# A minibinder against a marsupial C-type lectin

The surface this binder covers consists of the end of a helix, neighbouring strands and the tail of the target chain, where exposed backbone lies among nonpolar and charged side chains. It belongs to C-type lectin domain family 4 member K-like, from Metatheria.

Target sequence: MNLEIKTLKDSLEKVNTTYNVLRQQHEILMKRDSLTWKIYSGNLYYFSYDIKSWEEAEKFCVSQNSHLASVTSVGEQEFLYKTLKGERHWIGLNDRHTEDTWTWEDGTIYDAVQSKGFWIPGQPTNYQGKEDCVEIKIESLASWNDENCELKYKFICKSPLGP

The binder has 88 residues and faces this surface with its first two helices and the loop between them.

Starting sequence: SHAPYIRFFRQVLLVARSAKREGDPDNLQEVRKTLKRGAEKLEREANAAGSDDTVLRETIEKALEIAETSDDPQEVIDILKELIEVLQ

The two are predicted to dock like this:
Amino acid sequence: MNLEIKTLKDSLEKVNTTYNVLRQQHEILMKRDSLTWKIYSGNLYYFSYDIKSWEEAEKFCVSQNSHLASVTSVGEQEFLYKTLKGERHWIGLNDRHTEDTWTWEDGTIYDAVQSKGFWIPGQPTNYQGKEDCVEIKIESLASWNDENCELKYKFICKSPLGP
Amino acid sequence: SHAPYIRFFRQVLLVARSAKREGDPDNLQEVRKTLKRGAEKLEREANAAGSDDTVLRETIEKALEIAETSDDPQEVIDILKELIEVLQ
Repeated sequence: MNLEIKTLKDSLEKVNTTYNVLRQQHEILMKRDSLTWKIYSGNLYYFSYDIKSWEEAEKFCVSQNSHLASVTSVGEQEFLYKTLKGERHWIGLNDRHTEDTWTWEDGTIYDAVQSKGFWIPGQPTNYQGKEDCVEIKIESLASWNDENCELKYKFICKSPLGP
Repeated sequence: SHAPYIRFFRQVLLVARSAKREGDPDNLQEVRKTLKRGAEKLEREANAAGSDDTVLRETIEKALEIAETSDDPQEVIDILKELIEVLQ
């Protein structure tokens, strides 16, 4: 009798542990399925659930026929930072190839005058060339921060809509 | 080849699915606007080329109809899947 009760208790605990693991995995998958594809002004945007380094994020975007997002207008910047709700996300701006020469990975020309207001005041700081990648860091129009490209954040892919 | 049209409808389908899951009527409205603009562009291109691709023209017409008439994201999803399948 006591051995049978212990065996049942052990089996119940194993089932409950398995159930909790499966439930958590299901909740993660449901969040991934709710991850947002959005359209803004003729472009398709993917807002990631996962975190990746900047280079890993760009590789993922390229595998999806896209790039880490460029930002070329106040309206686009507002759309992005409001969608992100303060979560840090990689964008395609970087100076990895030439220090202090900011470029968009999708080939868009960087316009420093137009973009000045998107940087957090005092950014970029570019300490010793170690902060070569740009994230949207806060929920604000002025929200760009240069950061170590090896850090893992969520990210935004952008591609033109066809046709 | 219908590949560019299939790619467009698949992009729009991704957003329509997201709009349904999030319950986002603004995202659905962007889907409808985008679908309408894209279908109108394709229709103008087919007319300019003198194209008699009946499958493509019926697809364009159905895309315009759903964009103008539906506020149900599941209906938009179902139609987009049908259009993709027909063009394949």

Every structure and every effect on binding described here is computed, not measured. Each step applies one or more swaps to the working design, the best one so far, and is judged against it.

## Helix 1 beside the target's tryptophan

The first step is L14M/S18I. If it goes ahead, the starting design is predicted to remain the better binder by far. Binder L14 and S18 both lie against target W37, and the serine also hydrogen-bonds to the backbone of target L35 and W37. Methionine is more flexible than leucine, and isoleucine has no hydroxyl to offer. The variant cannot be placed reliably on the target, so contacts cannot show which swap is responsible.

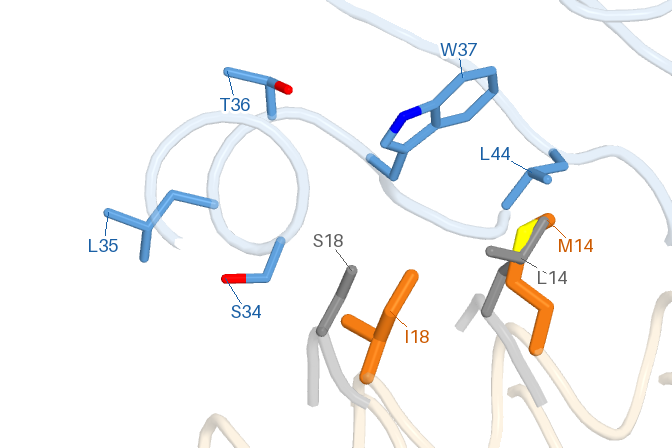
L14M/S18I near target S34, L35, T36, W37 and L44, with old side chains gray, new ones orange and target residues blue. Here and below, any dashes link polar atoms that lie close in one sampled model; the description keeps to bonds found in a majority of the models.

The S18I/R32K variant's predicted engagement with the target intensifies greatly, and it becomes the working design. Binder I18 trades the serine's hydrogen bonds for packing on target S34 and W37. Elsewhere, binder F8 reaches target L161, and binder N27 and E30 engage target I39, while binder Q11 loses target L44 and its backbone hydrogen bonds.

Binder position 32 has no steady target contact before or after, which makes a nonpolar side chain against the tryptophan the plausible explanation, although neither swap is isolated. By inference, L14M is the likelier liability in the previous step.

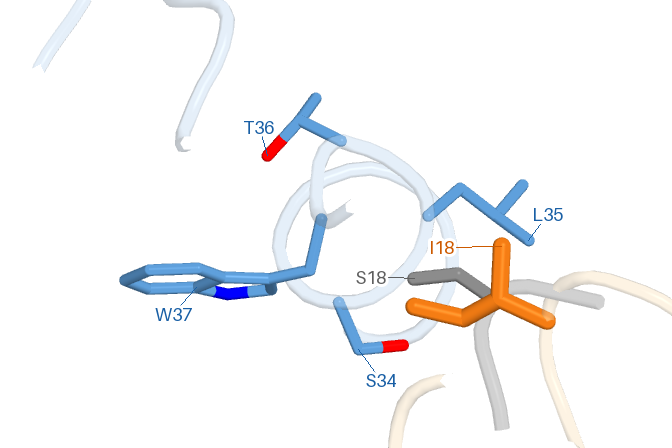
S18I beside target S34, L35, T36 and W37.

## Along helix 1 and into the loop

Note on F8H/D24H: predicted binding goes down sharply. In the working design, binder F8 spreads across the target's tail at L161, G162 and P163, and binder D24 forms a salt bridge with target K38. Histidine is more polar than phenylalanine and lacks aspartate's negative charge, so either swap could hurt. No dependable model of the complex emerges to separate them.

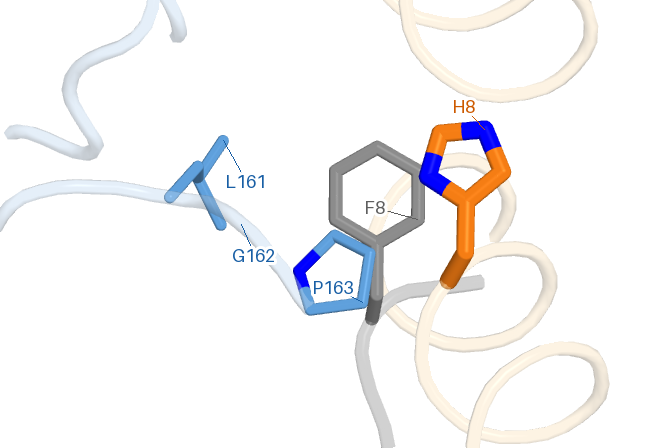
F8H, overlaid on the earlier design's pose, with target L161, G162 and P163.

F8V renders the binder far less potent at binding in the prediction. Of the three target residues under the phenylalanine, valine keeps only G162. New contacts from binder Q11 to target L44 and binder K41 to target P163 do not compensate. Nonpolar character alone seems insufficient here: the side chain probably needs reach as well.

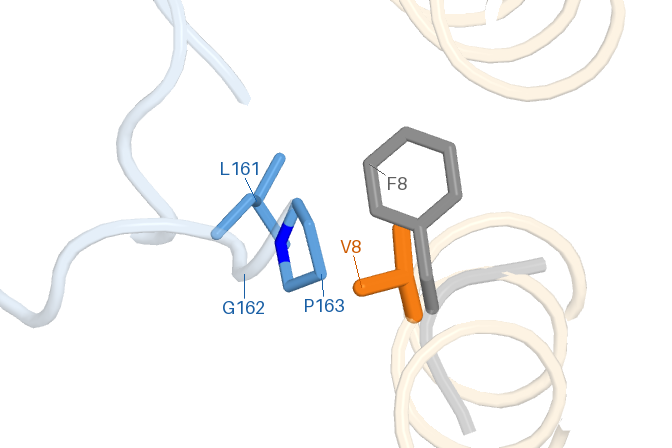
F8V beside target L161, G162 and P163.

With R21Y, the working design is expected to stay much the better binder. Binder R21 only grazes target S34 and L35, yet exchanging its flexible, charged chain for an aromatic ring leaves no convincing bound arrangement. Such light contacts do not explain so large a loss.

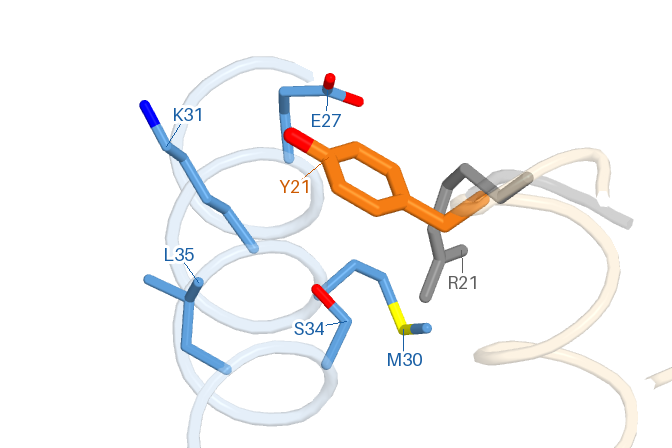
R21Y with target E27, M30, K31, S34 and L35.

The V15I variant's modelled engagement fades severely. Binder V15 sits against the target strand at K38 and I39, and with isoleucine the binder has no well-defined placement. The swap adds just one carbon, which suggests that there is little spare room here.

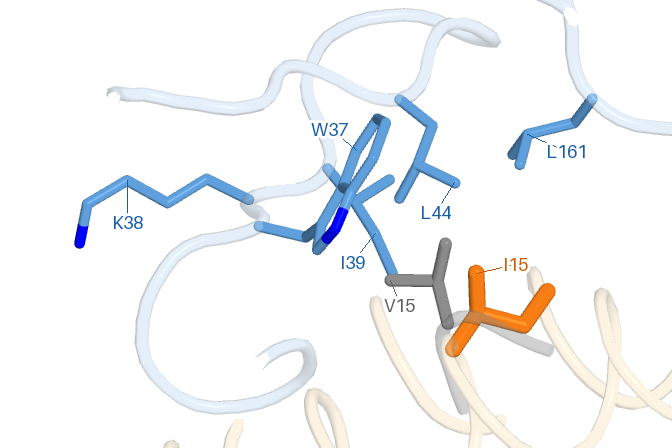
V15I with target W37, K38, I39, L44 and L161.

For E22Q, computed binding drops a long way. Binder E22, at the end of helix 1, just brushes target L35. Glutamine keeps roughly the same shape without the charge, yet the model no longer settles on a complex. Charge may therefore matter, though no salt bridge is seen to account for it.

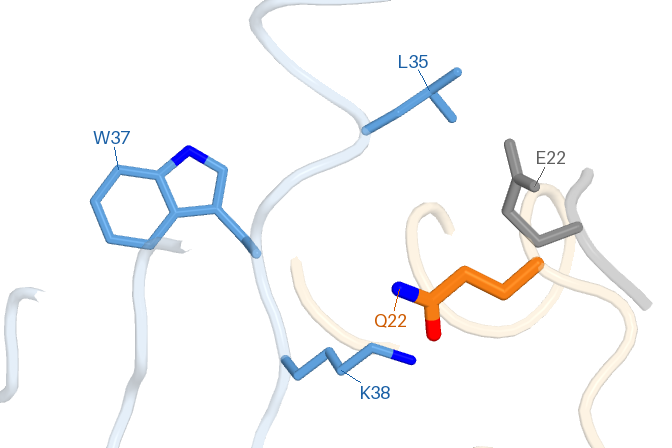
E22Q, overlaid on the earlier design's pose, with target L35, W37 and K38.

E22K makes for a much weaker predicted binder. The glancing contact with target L35 gives way to an uncertain placement. A positive lysine might be repelled by target K38, but repulsion cannot explain the result with neutral glutamine. Loss of the acid is what the two share.

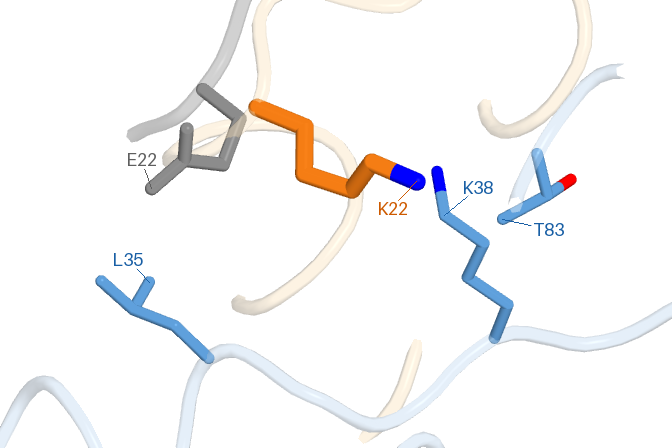
E22K, overlaid on the earlier design's pose, with target L35, K38 and T83.

If E22M is made, the working design is predicted to bind far better than the variant. Methionine could in principle suit the nonpolar target L35, but no trustworthy complex results. Polar, positive and nonpolar replacements all fare badly, which points to the negative charge of binder E22, even though its direct contacts supply no mechanism.

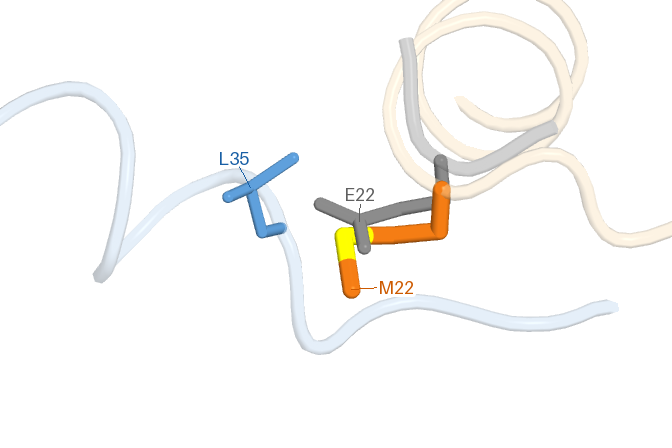
E22M, overlaid on the earlier design's pose, with target L35.

The F8W/V15L variant's engagement is expected to fall off steeply. Both swaps add bulk, one where binder F8 covers the target's tail and the other where binder V15 meets target K38 and I39. Crowding is a reasonable guess, but the variant's position is unresolved and the loss cannot be assigned to either swap.

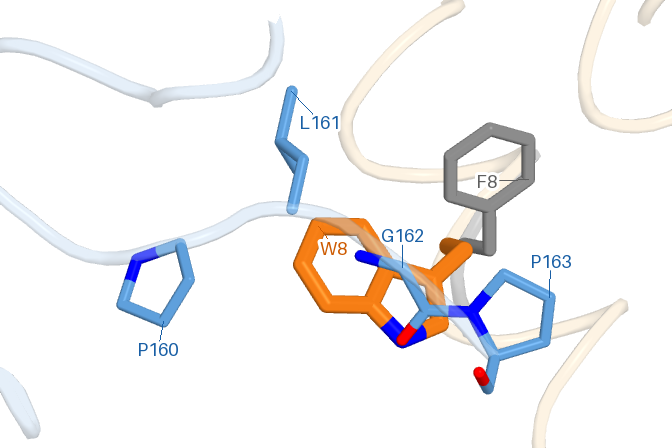
F8W, overlaid on the earlier design's pose, with target P160, L161, G162 and P163.

Note on F8Y/Q11Y: modelled binding goes far down. Locally, little seems amiss, since binder Y8 keeps all three tail contacts and binder Y11 adds target L44 to the glutamine's contact with target L161. Farther away, however, binder D24 loses its salt bridge, and binder N27 lets go of target K38 and the I39 backbone. The larger side chains may shift the binder enough to loosen that end, so a swap is best judged across the whole interface.

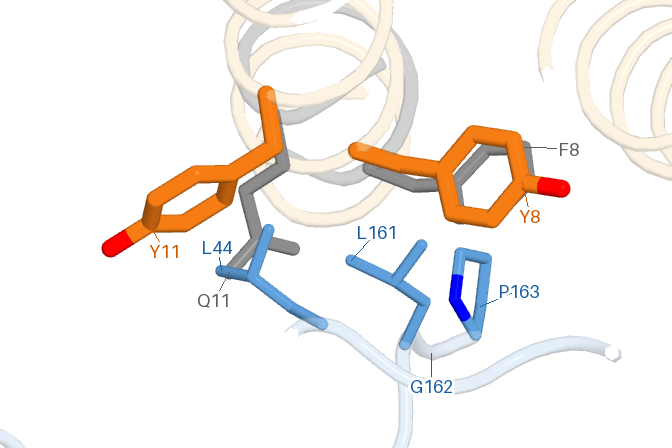
F8Y/Q11Y with target L44, L161, G162 and P163.

## Around the target's strand

E30R leaves the binder less potent in predicted binding. Binder E30, on helix 2, rests on target I39 and Y40 and hydrogen-bonds to the backbone of target S41. Arginine keeps that packing, adds target F79 and bonds to the backbone of target I39 instead. Glutamate accepts hydrogen bonds whereas arginine donates them, and the original pairing may be worth more than the added packing.

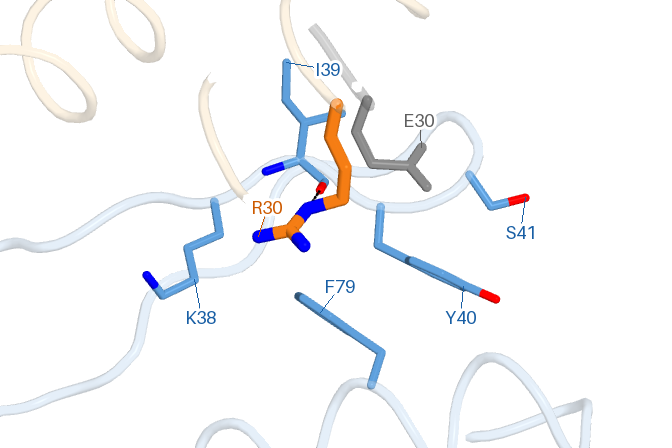
E30R with target K38, I39, Y40, S41 and F79.

Should I18F go ahead, the working design is expected to be the stronger binder by a wide margin. Binder I18 fits against target S34 and W37, whereas the phenylalanine variant finds no reliable seat. Both residues are nonpolar, so the size or flat shape of the ring is the likely difficulty.

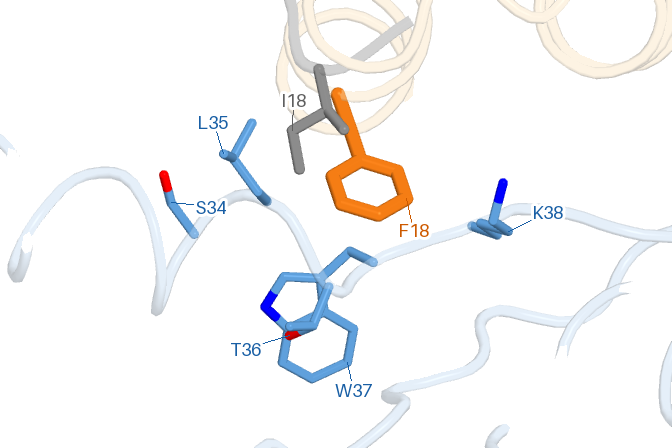
I18F, overlaid on the earlier design's pose, with target S34, L35, T36, W37 and K38.

The N27Q variant's predicted engagement strengthens, and the swap joins S18I/R32K in the working design. Like asparagine, binder Q27 lies against target K38 and hydrogen-bonds to the backbone of target I39. The gains appear elsewhere: binder Q11 recovers target L44, and binder T34 meets target L161. One extra methylene may let the amide hold its bond while the helices settle more favorably.

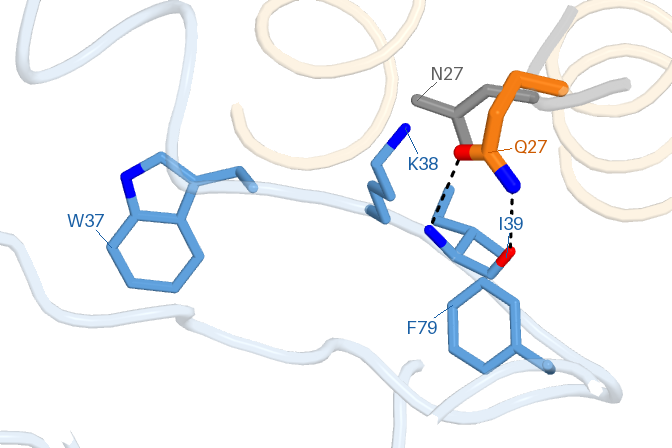
N27Q with target W37, K38, I39 and F79.

For V15I, now in the design carrying Q27, predicted binding goes down. This time there is a complex to inspect. Valine touches target W37, K38 and I39, while isoleucine exchanges K38 for L44. Binder Q11 loses target L44, and binder L14 and I18 both come off target W37. This supports the earlier inference of a tight space, where added bulk displaces neighbours.

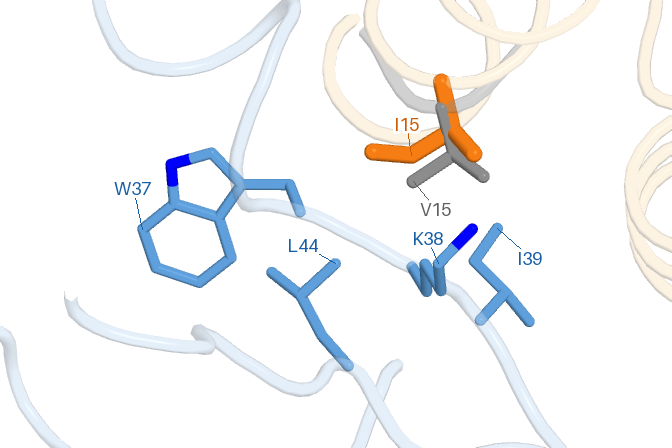
V15I with target W37, K38, I39 and L44.

## The target's tail and the binder's second helix

F8M renders the binder about equally potent in predicted binding, and the working design keeps F8. Methionine spans target L161, G162 and P163 just as the ring does. Binder K41 trades its backbone hydrogen bond to target P163 for packing, and binder T34 loses target L161. Taken with F8V, this suggests that nonpolar reach matters more than aromaticity.

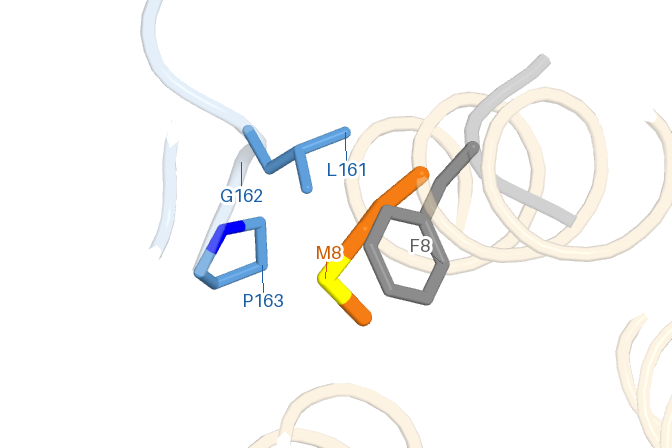
F8M with target L161, G162 and P163.

If Q27S/R37L is made, the working design is predicted to remain far the better binder. Serine is probably too short to reproduce binder Q27's contacts with target K38 and I39. Leucine removes a charge at binder R37, which only skims target G42. With no credible bound model and both swaps made together, their shares of the loss are unknown.

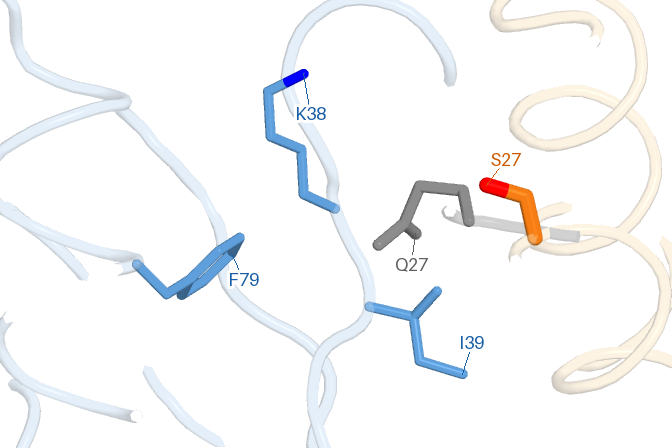
Q27S with target K38, I39 and F79.

## What this surface wants

The best design overall carries S18I/N27Q/R32K. Its interface is confidently modelled, and it is predicted to bind far better than the start.

Final sequence: SHAPYIRFFRQVLLVARIAKREGDPDQLQEVKKTLKRGAEKLEREANAAGSDDTVLRETIEKALEIAETSDDPQEVIDILKELIEVLQ

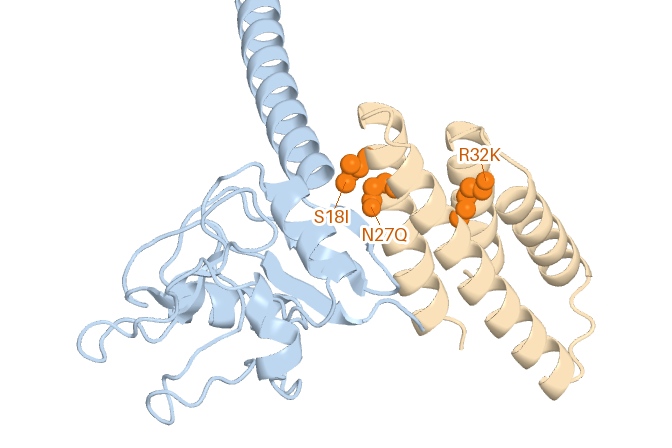
The whole final complex, with the target pale blue, the binder pale orange and side chains that differ from the start as orange spheres.

On binder helix 1, the predictions favor closely sized nonpolar side chains: phenylalanine or methionine at 8 across the target's tail, valine at 15 against the strand, and leucine at 14 with isoleucine at 18 on target W37. In the loop and helix 2 they favor polar partners: aspartate at 24 for target K38, glutamine at 27 for the backbone of target I39, and glutamate at 30 for that of target S41. The case for binder L14 and D24 rests only on contacts and paired swaps.

The predictions disfavor shortening binder position 8 to valine, adding bulk at 15 or 18, placing tyrosines at both 8 and 11, and reversing the charge at 30. They also favor keeping binder R21 and E22, whose sparse contacts understate the computed cost of replacing them.